Target, the C-terminal domain-containing protein of the type II secretion system GspG type, from Planctomycetia: MLLLLAVSPGCNKYDYVLAQTNNLRAISLACQLYHSSYGTYPEELIEPELAPFLGGDFTLLVDEWGNSVNYQVTEKGFVLSSPGPDGESGTDDDIHMTHPEPDQ

Starting binder, a 93-residue minibinder: NRLAKESEKELEKKRKTFEKGFKEEGMPEEFRDLAEDNLKLAEKLIKDLKKADDDGASEDVLKELFKRIQRIFTVLASIYVSAVIAARLKRRQ

Backbone model:
């Protein structure tokens, strides 16, 4: 199929997946610093006590596509995920980040 | 384009702020790649903004690109604060 939609030069080159992966890395580091400071992981990303580690606001908690970043505390840490462009969890465009990283 | 010039000034300010932070605040090196990745994304979008403006793109397209660039600058500010906090925690250990 030959679809020539070359009327938006350069905009198609923005790596939204890389950007959102980096956003999740930043959130992960904030949660780890929260843990270093309070002895526990935050229960929710919207806790006021987490905001200083996120730079003072909650901009990172909305993904590059406008959806909420998902967060779940686990026994050993937490899982972060972003639904991606289709806004649906559990699809092949989801971005996941687990801390601590699983063995293997 | 005024938006592109404004964004270039802010990008250079962010670069200098991060370099100072790594040199003077002891920011951990694991933050360097994260900061650099976001600085590169912003730089690429600024080039896209300039090209879109040169190509005669609508004001809505230019404003959307500018909005994306501003979001990256907000993300960079968050990364910087976390890196400073991490540096301070390491010095107290």
């Amino acid at each position: 199929m030959l679809l020539l939609l070359a009327v938006s030069p350069g905009c198609n080159k923005y790596d939204y997946v890389l950007a959102q992966t980096n956003n999740l890395r930043a959130i992960s580091l904030a949660c780890q610093l929260y843990h270093s400071s309070y002895g526990t992981y935050p229960e929710e990303l919207i806790e006021p006590e987490l905001a200083p580690f996120l730079g003072g606001d909650f901009t990172l908690l909305v993904d590059e596509w406008g959806n909420s970043v998902n967060y779940q505390v686990t026994e050993k840490g937490f899982v972060l995920s972003s639904p991606g462009p289709d806004g649906e969890s559990g699809t092949d465009d989801d971005i996941h980040m687990t801390h601590p990283e699983p063995d293997q | 384009n005024r938006l592109a010039k404004e964004s270039e000034k802010e990008l250079e300010k962010k670069r200098k702020t991060f370099e100072k932070g790594f040199k003077e605040e002891g920011m951990p090196e694991e933050f360097r790649d994260l900061a650099e990745d976001n600085l590169k994304l912003a730089e690429k979008l600024i080039k896209d903004l300039k090209k879109a403006d040169d190509d005669g793109a609508s004001e809505d397209v230019l404003k959307e690109l500018f909005k994306r660039i501003q979001r990256i600058f907000t993300v960079l500010a968050s990364i910087y604060v976390s890196a400073v906090i991490a540096a301070r925690l390491k010095r107290r250990q």

The site is a largely helical face of the target. The binder's helix 2 runs past target Ala19, Asn22, Ala26 and Leu29, with binder Asp37 forming a salt bridge to target Arg25. Helix 3 covers target Leu33, Phe53, Leu54 and Leu60, and brings binder Arg68 and Arg71 up to target Glu64. All structures and binding effects here are computed and would need confirming by experiment.

## Position 89, methionine

With methionine in place of Leu89, predicted binding is improved. The leucine, on helix 3, only grazes target Leu33, Ser36 and Ser37, whereas methionine settles against Leu33 and Ser36. Its longer, unbranched side chain probably reaches this surface more easily. This variant becomes the working design.

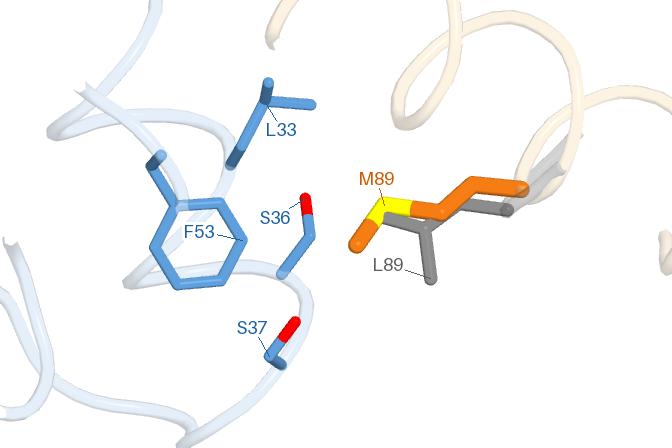
Methionine in place of Leu89 near target Leu33, Ser36, Ser37 and Phe53, with the old side chain gray, the new one orange and target residues blue. Dashes in these pictures mark polar contacts in a single prediction; a bond that most other predictions lack is treated as absent in the text.

## Position 86, glutamate

Glutamate in place of Ala86 greatly reduces predicted binding. Either side chain on helix 3 just brushes target Leu33, but contacts elsewhere rearrange: binder Leu34 leaves target Ala26, and binder Ser78 moves its hydrogen bond from the backbone of target Leu54 to that of Phe53. A larger, charged group may fit poorly beside a leucine.

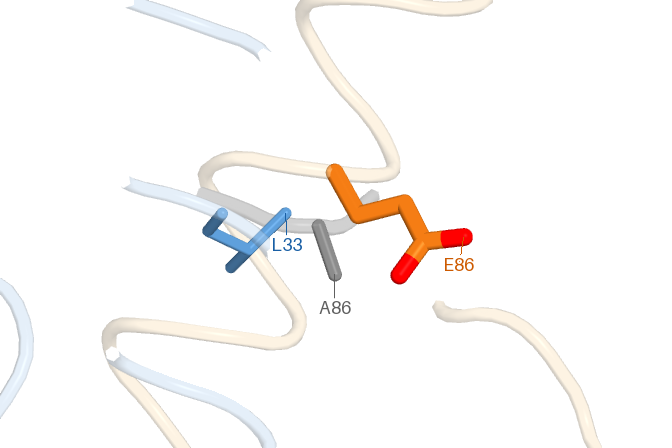
Glutamate in place of Ala86, with target Leu33.

## Position 86, valine

Predicted binding is also sharply reduced with valine in place of Ala86. Contact with target Leu33 stays marginal, while the binder repositions and loses contacts with target Ala26 and Tyr14. Valine is uncharged, so the likelier problem with both substitutions is bulk. Alanine stays.

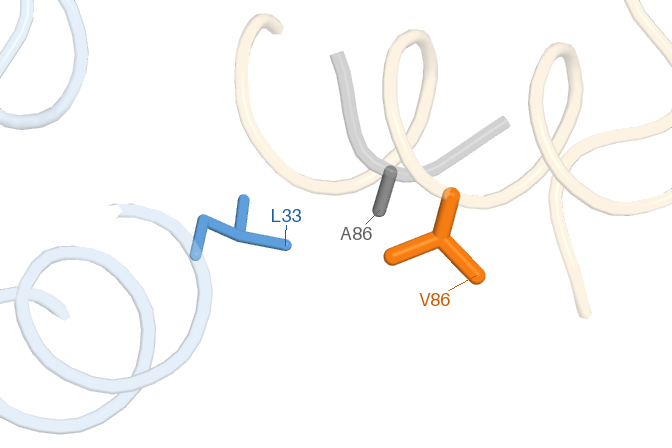
Valine in place of Ala86, with target Leu33.

## Position 48, glutamate

Glutamate in place of Asp48 leaves predicted binding essentially unchanged. In the working design this helix 2 aspartate has no consistent partner, while the longer glutamate reaches target Lys13. The contact brings no clear benefit, so it is not adopted.

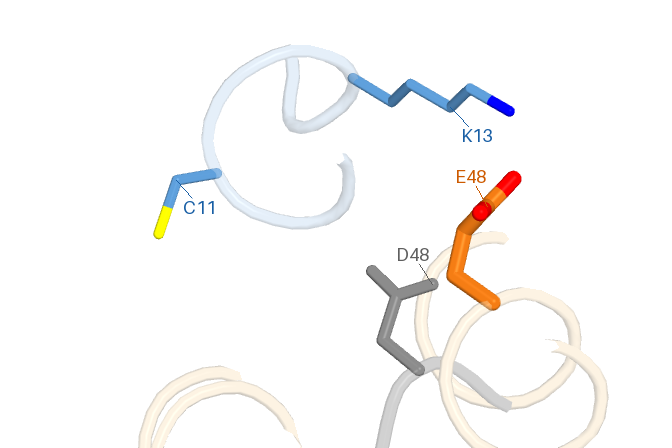
Glutamate in place of Asp48, with target Cys11 and Lys13.

## Position 33, arginine

With arginine in place of Asp33, predicted binding is about the same. The aspartate on helix 2 only skims target Arg25, and the new arginine makes no lasting contact. Even a charge reversal seems to matter little here, and the working design keeps aspartate.

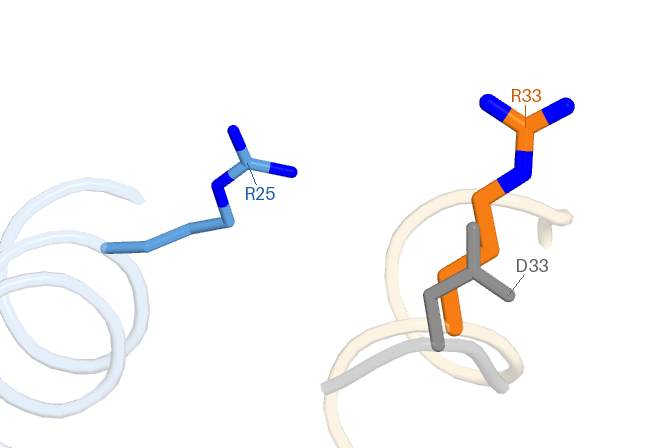
Arginine in place of Asp33, with target Arg25.

## Position 61, leucine

Leucine in place of Val61 makes no real difference to predicted binding. Neither residue, on helix 3, engages the target consistently, so the extra carbon has nothing to add. Valine remains.

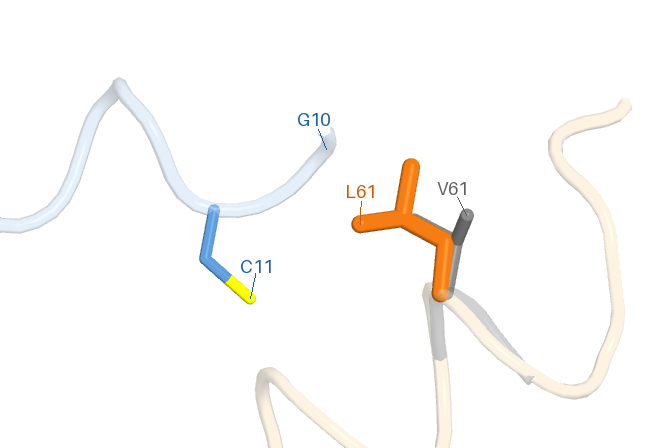
Leucine in place of Val61, with target Gly10 and Cys11 and the old binder overlaid on the new pose.

## Position 78, isoleucine

Isoleucine in place of Ser78 improves predicted binding. The serine on helix 3 hydrogen bonds to the backbone of target Leu54. Isoleucine gives up that bond and lies against target Leu54, Asp57 and Leu60. Covering these leucines with a nonpolar side chain appears to be worth more than the polar link. The working design now carries Met89 and Ile78.

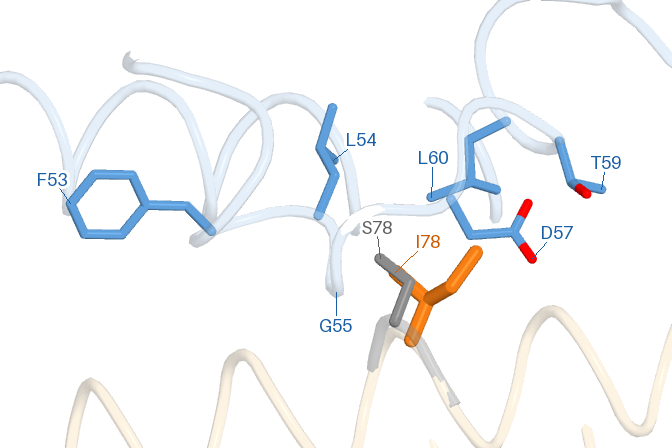
Isoleucine in place of Ser78, with target Phe53, Leu54, Gly55, Asp57, Thr59 and Leu60.

## Position 31, methionine

Predicted binding is reduced with methionine in place of Phe31. Both side chains reach target Leu29 from helix 2, but the binder sits differently, and its Leu34 loses target Asn22 and Ala26. The rigid ring may brace this helix better than a flexible chain does. Phenylalanine is retained.

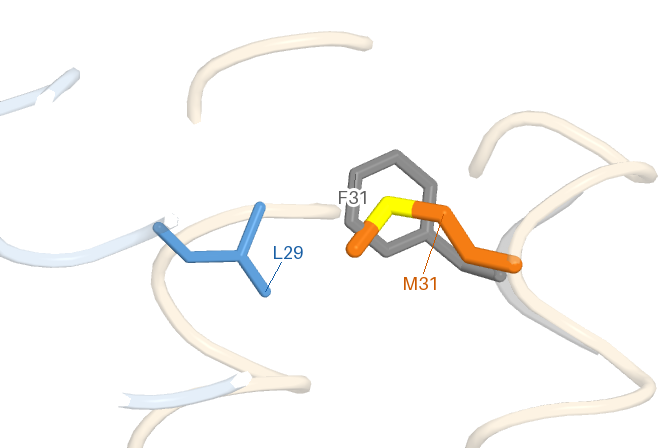
Methionine in place of Phe31, with target Leu29 and the old binder overlaid on the new pose.

## Position 33, glutamate

Glutamate in place of Asp33 leaves predicted binding effectively unchanged. The faint contact with target Arg25 disappears, and the longer acid forms no salt bridge. As with arginine, the position seems peripheral, and the substitution is set aside.

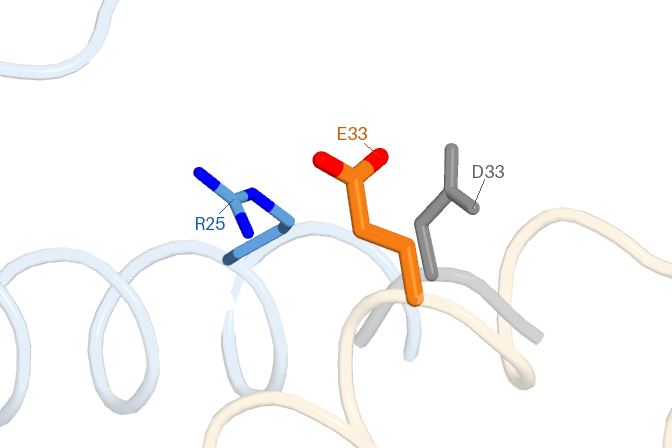
Glutamate in place of Asp33, with target Arg25.

## Position 64, serine

With serine in place of the binder's Glu64, predicted binding holds about level. The glutamate on helix 3 rests against target Cys11, which the shorter serine does not reach. That loop contact looks dispensable, though with nothing gained the glutamate stays.

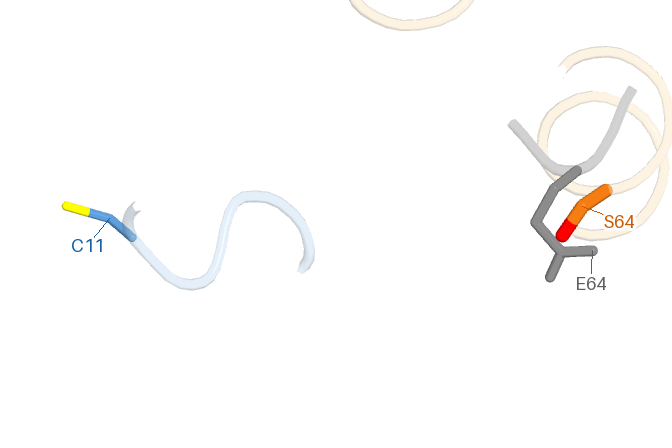
Serine in place of binder Glu64, with target Cys11.

## Position 45, isoleucine

Isoleucine in place of Leu45 leaves predicted binding much as it is. Both isomers meet target Tyr14 from helix 2, suggesting that the exact branching matters little. The working design keeps leucine.

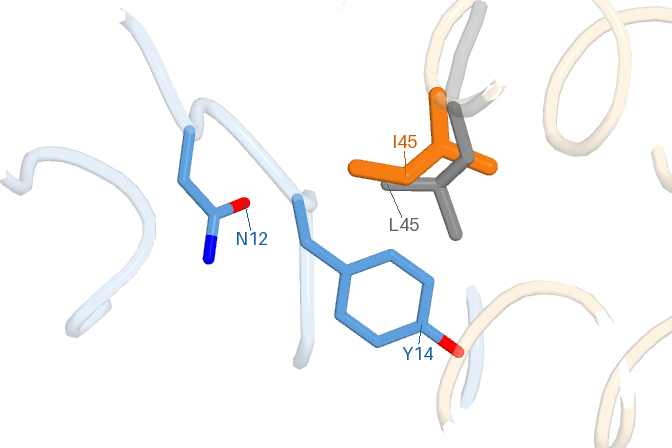
Isoleucine in place of Leu45, with target Asn12 and Tyr14.

## Position 81, proline

Predicted binding is roughly unchanged with proline in place of Val81. Valine's contact with target Gly55 is lost, while binder Glu30 and Phe31 pick up target Leu29 and Leu33, respectively. Proline usually strains a helix, and the contacts do not clearly explain why helix 3 tolerates it. It is not carried forward.

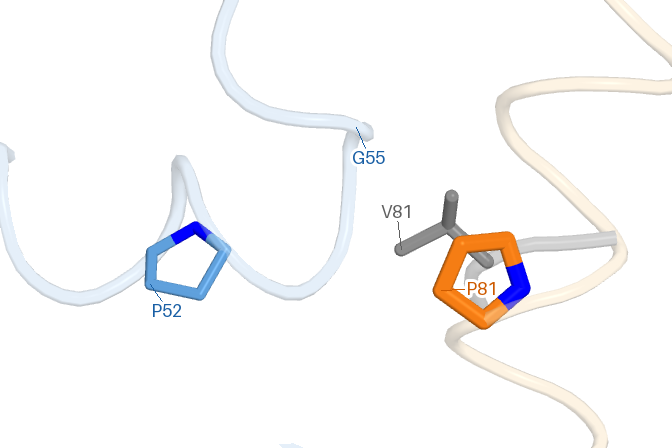
Proline in place of Val81, with target Pro52 and Gly55.

## Position 81, alanine

Alanine in place of Val81 likewise has little effect on predicted binding. The smaller side chain scarcely reaches target Gly55. Together with the proline variant, this suggests the contact contributes little. Valine stays.

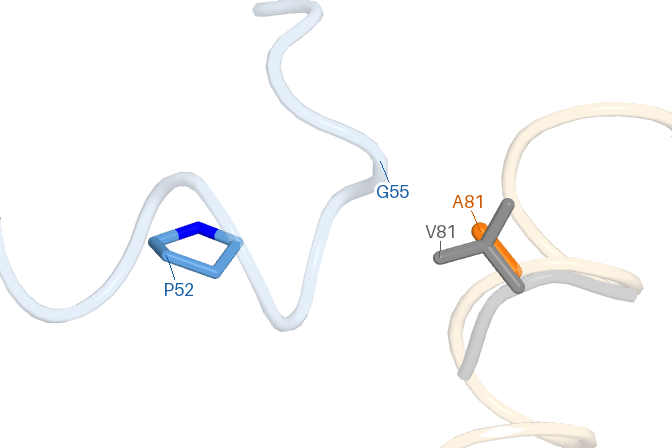
Alanine in place of Val81, with target Pro52 and Gly55.

## Position 41, isoleucine

With isoleucine in place of Leu41, predicted binding is practically unchanged. Either residue on helix 2 covers target Leu18 and Ala19, so this nonpolar patch seems to accept both shapes. Leucine is kept.

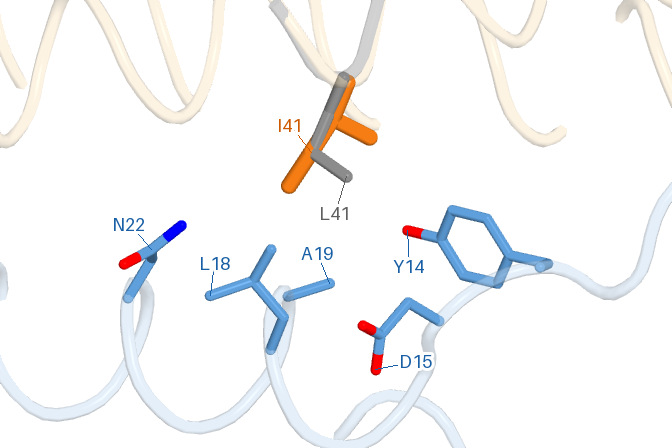
Isoleucine in place of Leu41, with target Tyr14, Asp15, Leu18, Ala19 and Asn22.

## Position 68, tyrosine

Tyrosine in place of Arg68 reduces predicted binding substantially. In the working design, this helix 3 arginine lies along target Tyr14 and Tyr16. The new ring meets target Glu64 instead, the binder moves, and its Arg71 no longer rests against target Thr59 or Glu64. A flexible cation probably suits these aromatic and acidic surroundings better than a stiff, neutral ring. Arginine remains.

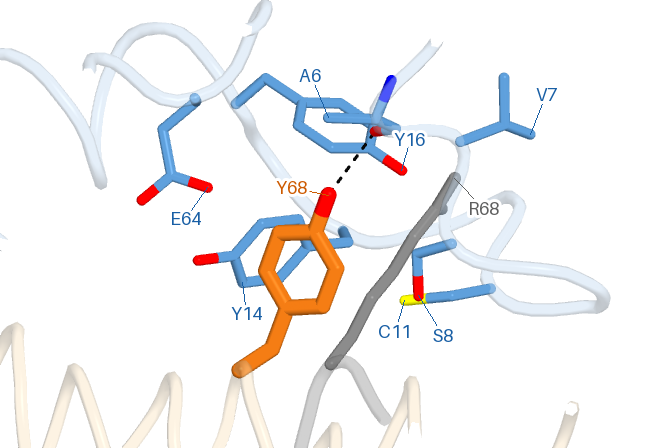
Tyrosine in place of Arg68, with target residues including Tyr14, Tyr16 and Glu64.

## Position 75, glycine

With glycine in place of Val75, predicted binding is improved. Valine on helix 3 presses against target Leu60, which glycine hardly reaches. Elsewhere, binder Asn38 gains target Asn22 and binder Lys44 forms a salt bridge with target Asp15, while binder Leu45 and Arg68 leave target Tyr14. Removing the side chain may let the helices seat differently, although the contacts alone do not establish the cause. This substitution joins the working design.

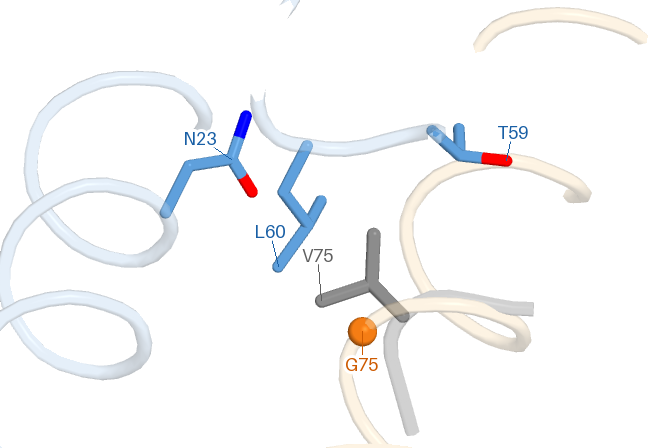
Glycine in place of Val75, with target Asn23, Thr59 and Leu60.

## The resulting design

The best design combines Met89, Ile78 and Gly75. Its predicted binding is greatly improved over the start and its modelled interface is confident, although Met89 is no longer among its clear contacts.

Final binder: NRLAKESEKELEKKRKTFEKGFKEEGMPEEFRDLAEDNLKLAEKLIKDLKKADDDGASEDVLKELFKRIQRIFTGLAIIYVSAVIAARMKRRQ

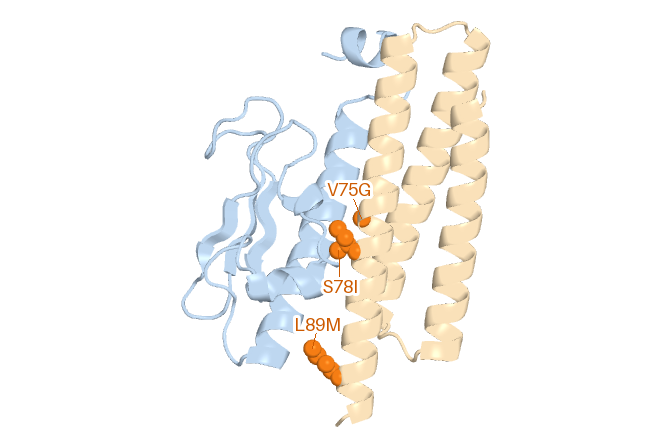
The final complex, with the target pale blue, the binder pale orange and the side chains that differ from the start as orange spheres.

## What the target wants

The predictions favor nonpolar side chains sized to the available space: binder Ile78 over target Leu54 and Leu60, Phe31 against target Leu29, and methionine at 89, near target Leu33. Binder positions 41 and 45 accept leucine or isoleucine. Small residues are favored at 86, where alanine faces target Leu33, and at 75, where glycine outperforms valine with Ile78 present.

Charged contacts complete the modelled interface. Binder Arg68 and Arg71 pair with target Glu64, binder Asp37 with target Arg25, and binder Lys44 with target Asp15, though of these only Arg68 is tested by substitution.

The substitutions tried at binder positions 33, 48, 61, 64 and 81 make little predicted difference. The predictions argue against enlarging Ala86, trading the ring of Phe31 for methionine, or putting tyrosine in place of Arg68.